A helical minibinder against 2-C-methyl-D-erythritol 4-phosphate cytidylyltransferase from Bacteroidia

The most distinctive residue of this site is a phenylalanine on a helix near the target's C-terminal end. It projects among leucines, with a lysine and a glutamate on the same helix, so a binder meets a greasy aromatic surface edged with charge. The target is the enzyme 2-C-methyl-D-erythritol 4-phosphate cytidylyltransferase, which works in the non-mevalonate route to isoprenoids. Structures and binding outcomes here are all computed; none is measured.

Target sequence: MKKYAIIVAGGSGTRMGSTTPKQFLDLAGKPILMHTIDAFYLANMDIDIIVVLPDNQKEYWNELCYTHEFTTPHRLTTGGKERYHSVKNGLKLTEPDSLVAVHDGVRPLVSIRIIHTAYKLAEEYGIAIPTITPIESVRMMEEPETVTVDRNRIRIIQTPQAFKTNILTEAYRQPYRKEFTDDASIVEYANHPITLFHGNEENIKITTLLDLKIAKTILLHQFESLLPL

Starting binder sequence: MSIHDELLQQLKDIAEKFGSTQDTNAPGLTKKDMLAIALAMYKEMLEKIGGSPSEEEFEKMFFKLAFELKREIILN

Predicted structure:
């Protein structure tokens, strides 16, 4: 089946104490978003990669592509007010009877294996969502009380979240709701059963300067595995 | 000539020495092999210069070569 990737990149980046949007911060010599795009391209060159950016960031992105000599194929479209609107805009570029993965632009460390698994399970089951189990003990807040929760019954959601495109497009006919925090929640609200699979702890979302330092260390260790020649 | 230029010249010399075989059926140094050798040279240099002013410069080259090698391995 034809494969699409919608890479959502919309943050202003001010939380990191920088005027540069998070997705454009340097990671090991190139912007975070370039790592993310390359992860999908290296997983399968036939994936049609759709990058969703705020309109006022497209010119700067093109400048970054020029200065970094970044030629990995991708298409641009404009983001919206919420993540929901950005993904909905990306879906307009997809065709029916295909597979689509939606991925956070600031998750540059996603593995090729996870990308392949997401598309494979979406083709088999319609919806595939990567998760990891919490390491730490967790509690649920039910103000004014809290309760202990068995962490083995909890799943931390990651991306790429992969779908048969018609399922996701149909679910996106629903109007925006603040409860729609990811695409799994949107399709679940539309009464579609979802399939979870084991993600990877290294597939972090970079939201802080600490995350950026951790990501560089992870990359260094990954590349050291190329050395035993 | 910079240290980077010297290291790259050493790689060119190695590649030229092995790439000059007359037997076109015998394996010579591939692009993948040359990238792996360069990466190893830069990793070794990074370990020797850690904490010095030149560390950032060598680290950039290490990652550049690492990305190129990864692409060559996967897309080949």
């Amino acid at each position: 089946m034809k494969k699409y990737a919608i890479i959502v990149a919309g943050g202003s980046g001010t939380r990191m104490g920088s005027t540069t949007p998070k997705q454009f911060l340097d990671l090991a010599g190139k912007p975070i978003l370039m790592h993310t795009i390359d992860a999908f391209y290296l997983a399968n060159m036939d994936i049609d990669i759709i990058v969703v950016l705020p309109d006022n960031q497209k010119e700067y992105w093109n400048e970054l592509c020029y200065t970094h000599e970044f030629t990995t194929p991708h298409r641009l479209t404009t983001g919206g007010k919420e993540r929901y609107h950005s993904v909905k805009n990306g879906l307009k570029l997809t065709e029916p009877d295909s597979l689509v993965a939606v991925h956070d632009g600031v998750r540059p460390l996603v593995s090729i294996r996870i990308i392949h698994t997401a598309y494979k399970l979406a083709e088999e089951y319609g919806i595939a969502i990567p998760t990891i189990t919490p390491i730490e003990s967790v509690r649920m807040m039910e103000e004014p009380e809290t309760v202990t929760v068995d962490r083995n019954r909890i799943r931390i959601i990651q991306t790429p979240q992969a779908f048969k495109t018609n399922i996701l497009t149909e679910a996106y006919r629903q109007p925006y709701r603040k409860e729609f925090t990811d695409d799994a929640s949107i399709v679940e609200y539309a009464n579609h059963p979802i399939t979870l699979f084991h993600g990877n702890e290294e597939n972090i979302k970079i939201t802080t300067l600490l995350d950026l330092k951790i990501a560089k260390t992870i990359l260094l260790h990954q590349f050291e595995s190329l050395l035993p020649l | 000539m910079s240290i980077h230029d010297e290291l790259l010249q050493q790689l060119k010399d190695i590649a030229e020495k092995f790439g000059s075989t007359q037997d076109t059926n015998a394996p010579g140094l591939t692009k993948k092999d040359m990238l792996a050798i360069a990466l190893a040279m830069y990793k070794e240099m990074l370990e020797k210069i850690g904490g010095s002013p030149s560390e950032e410069e060598f680290e950039k080259m290490f990652f550049k070569l690492a990305f190129e090698l990864k692409r060559e391995i996967i897309l080949n």

The phenylalanine is Phe223 of the target. In the starting model, the binder's helices 2 and 3 make the interface. Phe62, Phe63, Ala66 and Phe67 of the binder gather around Phe223, Glu59 forms a salt bridge with target Lys216, and Arg71 forms one with target Asp38. Ile74 and Leu75 extend the contact to target Leu42, Ile112 and Met45. Each variant below is built on the reference, meaning the design with the best predicted binding so far, and replaces it only if predicted to bind better.

With F63L, on helix 3, the predicted affinity of the binder for the target falls sharply, and the reference stays. Phe63 lies against target Ala28, Lys216, Leu219, Leu220 and Phe223. With leucine there, the model finds no dependable placement for the binder, so the new contacts cannot be read. A likely reason is that leucine is smaller and lacks the aromatic ring.

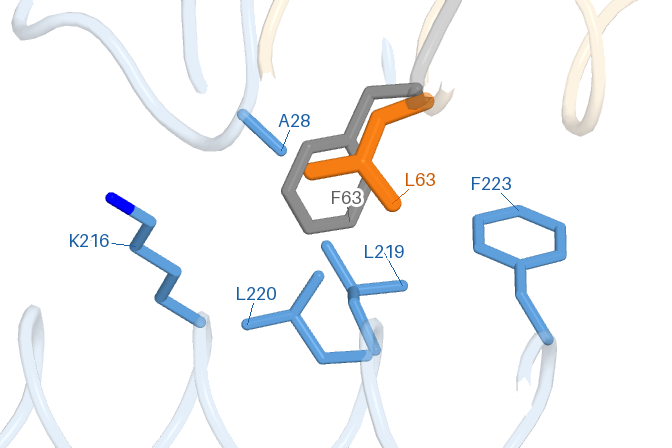
Close-up of F63L, with the old side chain in gray, the new one in orange, and target residues Ala28, Lys216, Leu219, Leu220 and Phe223 in blue. These views use one predicted model apiece and draw its polar contacts as dashes; the text counts only contacts that most of the models share.

The variant with K32Q on helix 2 and S54E and K70Q on helix 3 probably binds more strongly, by prediction, and becomes the reference. Neither residue 32 nor residue 54 has a steady target contact before or after. Residue 70 touches target Leu42 and Phe223 both as lysine and as glutamine. Glutamine may suit these nonpolar neighbors better because it carries no charge, but the three replacements arrive together and none can be credited alone.

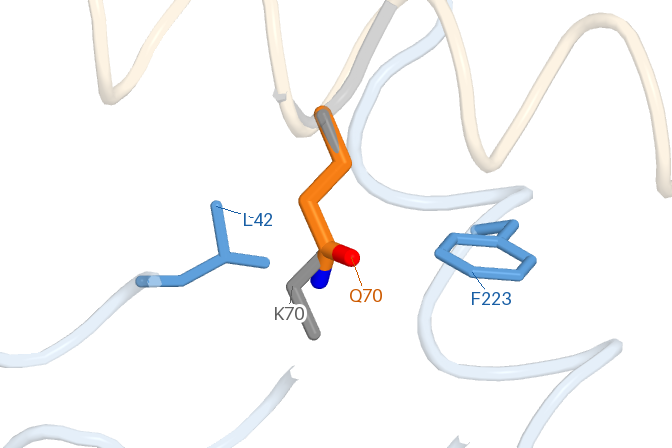
Close-up of K70Q beside target residues Leu42 and Phe223.

Variant F63N on the binder: predicted affinity is greatly decreased relative to the reference, which is kept. The replacement puts a short, polar side chain where Phe63 meets Ala28, Lys216, Leu219, Leu220 and Phe223 of the target. The modelled complex loses its reliable arrangement. Asparagine probably offers too little nonpolar surface for this largely greasy patch.

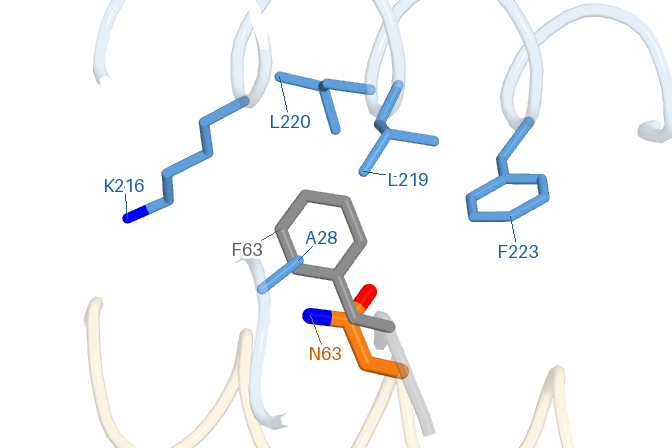
F63N laid onto the earlier design's pose, near target residues Ala28, Lys216, Leu219, Leu220 and Phe223.

The combination of L39K on helix 2 with F62M and F67E on helix 3 appears strongly detrimental to predicted binding, and the reference is unchanged. Before the change, Leu39 touches target Leu227, Phe62 touches Leu220 and Phe223, and Phe67 reaches Ala28, Lys30, His35 and Phe223. Afterwards no trustworthy pose remains. Two of the replacements put charge where nonpolar side chains had been, a plausible cause, though the shares of the three cannot be separated.

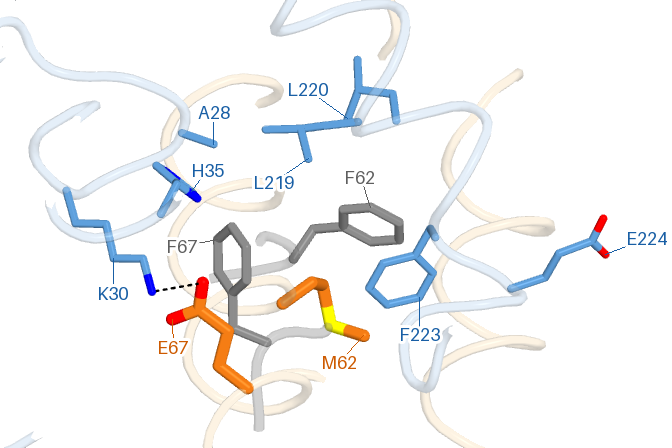
Close-up of F62M and F67E, with target residues including Ala28, Lys30, His35, Leu220 and Phe223.

Note on F63N with L75V, both on helix 3: predicted binding goes down by a large margin, and the reference holds. Phe63 has the contacts already described, while Leu75 rests against target Leu42 and Met45. Again the model gives no pose firm enough to interpret. F63N alone is predicted to do similar harm, so this variant says little about valine at 75.

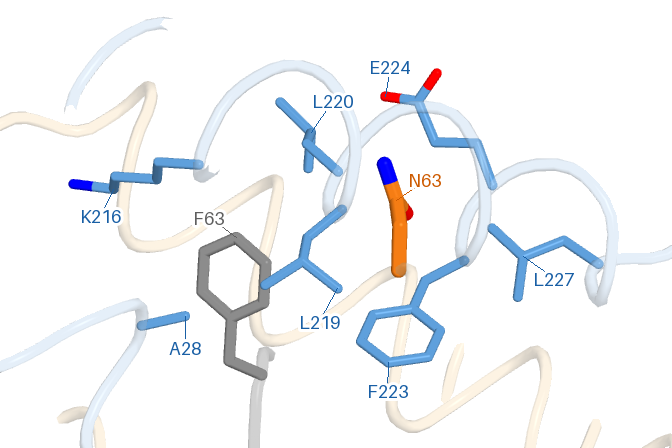
F63N laid onto the earlier design's pose, with target residues including Ala28, Lys216, Leu220 and Phe223.

With I3R, on helix 1, the predicted affinity of the binder for the target rises by a large margin, and the variant becomes the reference. Residue 3 has no steady target contact as isoleucine or as arginine. Elsewhere, Gln32 now meets target Pro228 and Leu35 meets Phe223 and Leu226, while Leu39 loses Leu227 and Lys43 loses its packing against Glu224 and Leu227. The binder seems to have settled slightly differently, but the contacts do not show why a replacement away from the interface should matter so much.

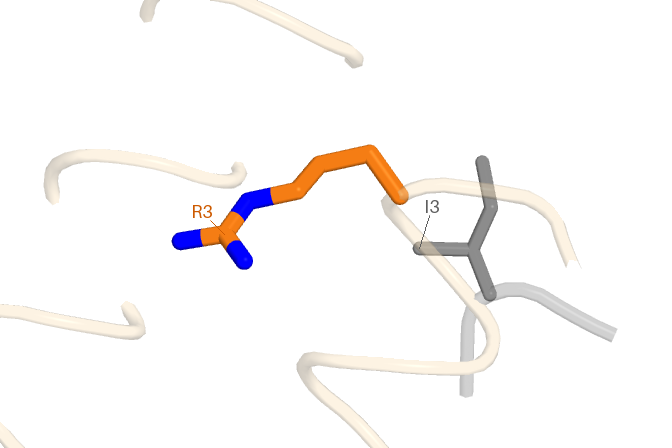
Close-up of I3R, with the old binder laid onto the variant's pose and no target residue near enough to be drawn.

The variant with Y42R on helix 2 and L75N on helix 3 probably binds more strongly, by prediction, and is carried forward. Both Tyr42 and Arg42 touch target Leu220, but the arginine also sits near Lys216, a like charge. Leu75 rests against target Tyr41, Leu42 and Met45; Asn75 keeps only a faint contact with Leu42. Lys43 also loses a salt bridge with Glu224, and Phe62 loses Phe223. These changes look unfavorable, so the contacts leave the predicted gain unexplained.

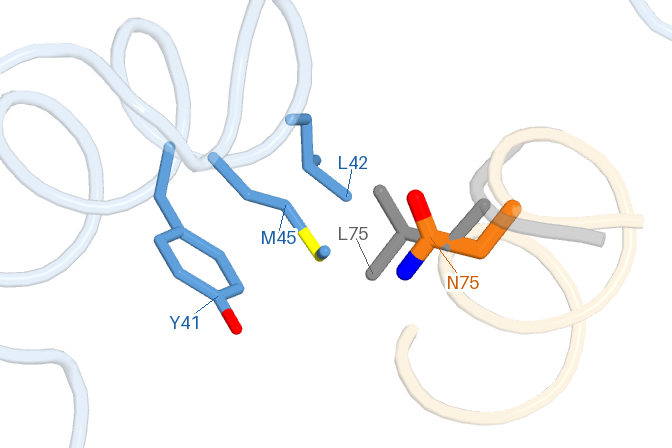
Close-up of L75N beside target residues Tyr41, Leu42 and Met45.

F63L, now tested in the newer background, appears detrimental to predicted binding, and the reference does not change. This time the pose can be read. Phe63 covers target Ala28, Lys216, Leu220 and Phe223, whereas Leu63 retains only Ala28. Leu39 regains Leu227, evidently without making up the difference. The smaller, non-aromatic side chain probably leaves much of the patch uncovered.

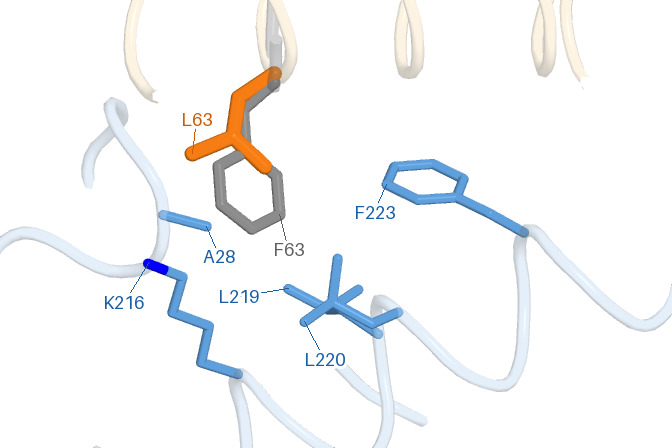
Close-up of F63L in the newer background, with target residues Ala28, Lys216, Leu219, Leu220 and Phe223.

Variant F63Y, R71L and I73Y, all on helix 3: predicted affinity is greatly decreased relative to the reference, which stays in place. Tyr63 keeps every contact of Phe63 and adds target Leu219, and Tyr73 still touches Leu226. Leu71, however, keeps Leu42 but loses Tyr41 and the salt bridge with Asp38. That lost charge pairing is the clearest candidate for the drop, though the bundle does not prove it.

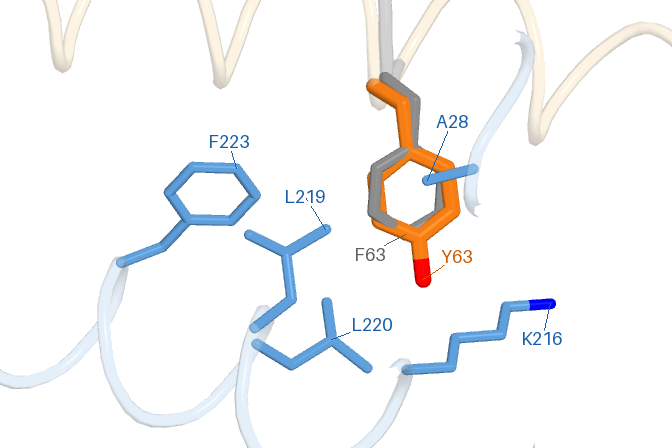
Close-up of F63Y beside target residues Ala28, Lys216, Leu219, Leu220 and Phe223.

Note on A66Q, on helix 3: predicted binding goes down, and the reference remains. Both alanine and glutamine touch target Phe223, so the direct contact survives. Nearby, Ile73 lets go of Leu226. The bulkier, polar glutamine may fit less comfortably against the aromatic ring than the small alanine does.

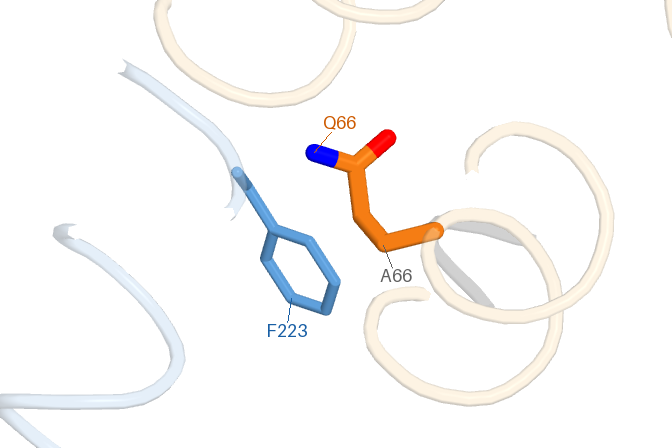
Close-up of A66Q beside target residue Phe223.

The variant with F67E and I74D, both on helix 3, probably binds much less strongly, by prediction, and is not adopted. Phe67 lies against target Ala28, Lys30, His35, Leu219 and Phe223. Glu67 gains a salt bridge with Lys30 but sits near Asp38, a like charge. Ile74 touches Leu42, Ile112 and Leu226, of which Asp74 keeps only a slight contact with Leu226. Gln32 gains a side-chain hydrogen bond to the backbone of Leu226, and Leu39 regains Leu227. One new salt bridge probably cannot repay the nonpolar contact lost across the two positions.

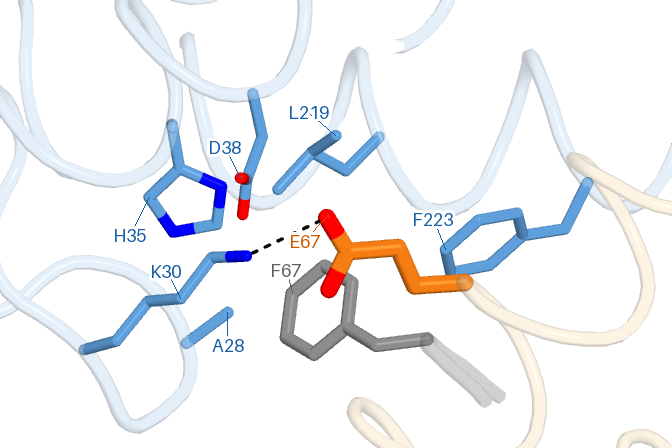
Close-up of F67E, with target residues including Ala28, Lys30, His35, Asp38 and Phe223.

With E55F and N75L, both on helix 3, the predicted affinity of the binder for the target rises, and the variant becomes the reference. Residue 55 has no steady target contact before or after. Leu75 restores the packing against target Tyr41, Leu42 and Met45 that Asn75 lacks, and Gln32 forms its hydrogen bond to the backbone of Leu226. The recovered nonpolar contact is a reasonable explanation, but a contribution from Phe55 cannot be excluded.

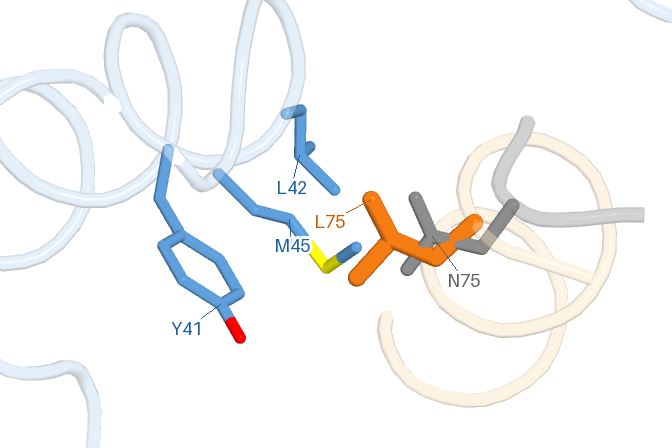
Close-up of N75L beside target residues Tyr41, Leu42 and Met45.

The combination of E59R, A66R and R71M, all on helix 3, appears strongly detrimental to predicted binding, and the reference is retained. Glu59 pairs with target Lys216, Ala66 touches Phe223, and Arg71 pairs with Asp38, hydrogen-bonds to Thr72 and lies against Tyr41 and Leu42. The variant has no pose that can be trusted. It removes the binder's partner for each of the two target charges, which probably matters, but the separate effects stay unknown.

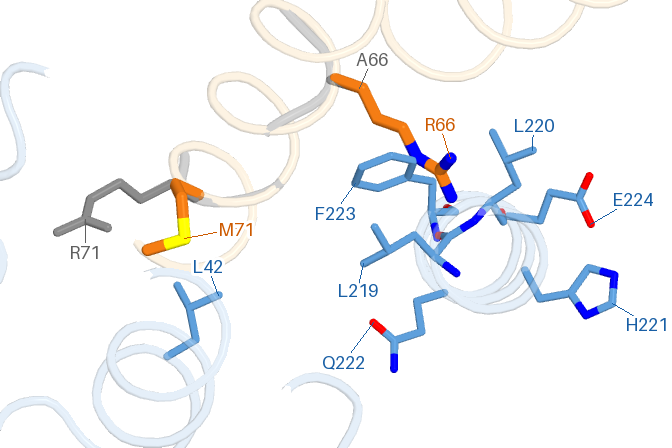
A66R and R71M laid onto the earlier design's pose, with target residues including Leu42, Leu220 and Phe223.

Variant F63Y with I73V, both on helix 3: predicted affinity is about matched to the reference, which therefore stays. Tyr63 keeps target Ala28, Lys216, Leu220 and Phe223 and adds Leu219. Residue 73 makes only marginal contact with Leu226 either way, and Arg42 no longer sits close to Lys216. Tyrosine probably serves here because it keeps the aromatic ring, although a small effect hidden by its partner is possible.

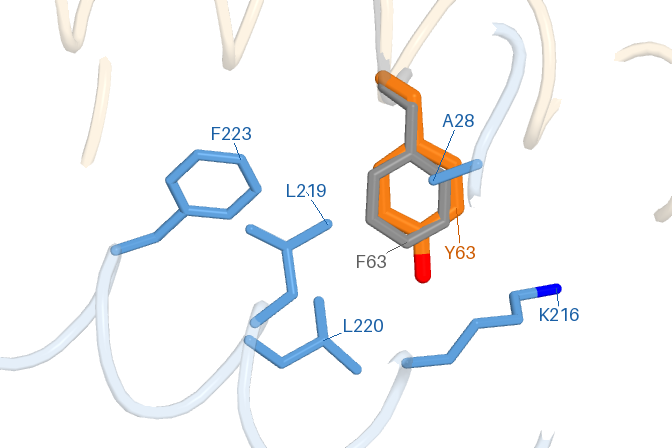
Close-up of F63Y in the later background, with target residues Ala28, Lys216, Leu219, Leu220 and Phe223.

Note on A36S, on helix 2, with Q70L, on helix 3: predicted binding goes down, and the reference is kept. Ser36 touches target Leu227 just as Ala36 does. Gln70 reaches Leu42, Phe223 and Leu226, while Leu70 loses Leu42. Gln32 also loses its hydrogen bond to the Leu226 backbone, and Ile74 loses Leu226. These losses may account for the drop, but the pair does not reveal which replacement causes them.

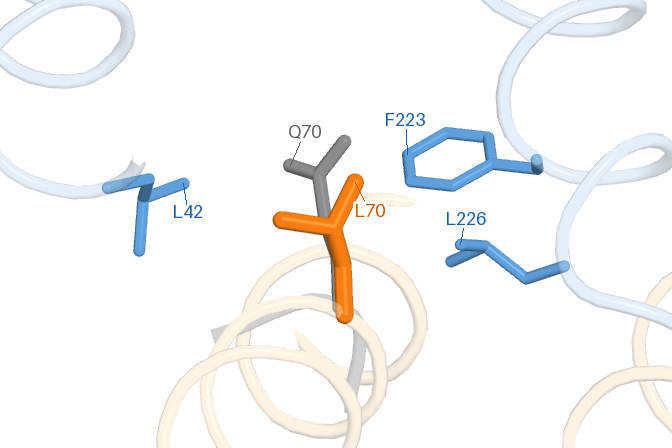
Close-up of Q70L beside target residues Leu42, Phe223 and Leu226.

The best design overall is the variant that brought in E55F and N75L. It differs from the start by I3R, K32Q, Y42R, S54E, E55F and K70Q, has leucine at 75 as at the start, and is predicted to bind far better than the starting design.

Final binder sequence: MSRHDELLQQLKDIAEKFGSTQDTNAPGLTKQDMLAIALAMRKEMLEKIGGSPEFEEFEKMFFKLAFELQREIILN

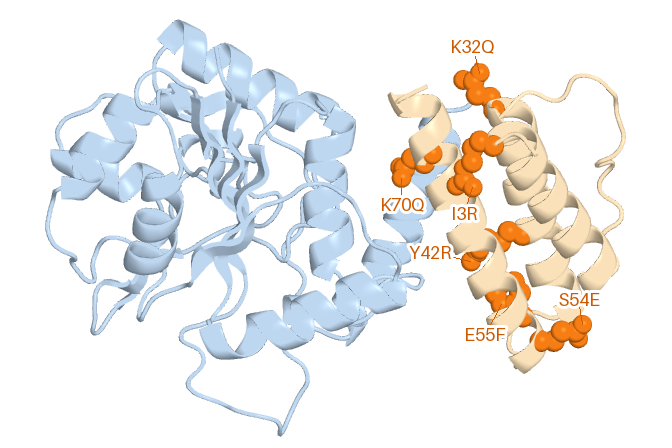
The whole final complex, with the target in pale blue, the binder in pale orange, and the side chains that differ from the start shown as orange spheres.

For this target, the predictions favor a binder whose helix 3 covers Phe223 with aromatic and small side chains and pairs with the charges on either side. Position 63 gives the clearest lesson: it wants an aromatic ring. Phenylalanine serves well, tyrosine seems tolerable, and leucine and asparagine are both predicted to cost affinity. Position 66 is best kept small, since glutamine alone lowers predicted binding. Position 67 appears to want phenylalanine and position 74 a nonpolar side chain, though the acidic replacements there were tested only in combinations.

The charges deserve equal care. An acid at 59 suits Lys216 and an arginine at 71 suits Asp38; every variant that gives up either pairing is predicted to do far worse, but always alongside other changes. Leucine at 75 fits the pocket of Tyr41, Leu42 and Met45, yet asparagine there once accompanied a predicted gain, so that preference is moderate. Glutamine at 70 looks better than lysine or leucine, again only from combined changes. On helix 2, Gln32, Leu35, Ala36 and Leu39 support the contact around Leu226, Leu227 and Phe223. Arginine at 3 is strongly favored by itself, for reasons the contacts do not reveal. What to avoid, on this evidence, is shrinking the aromatic side chain at 63, crowding position 66, or trading the nonpolar core for charge.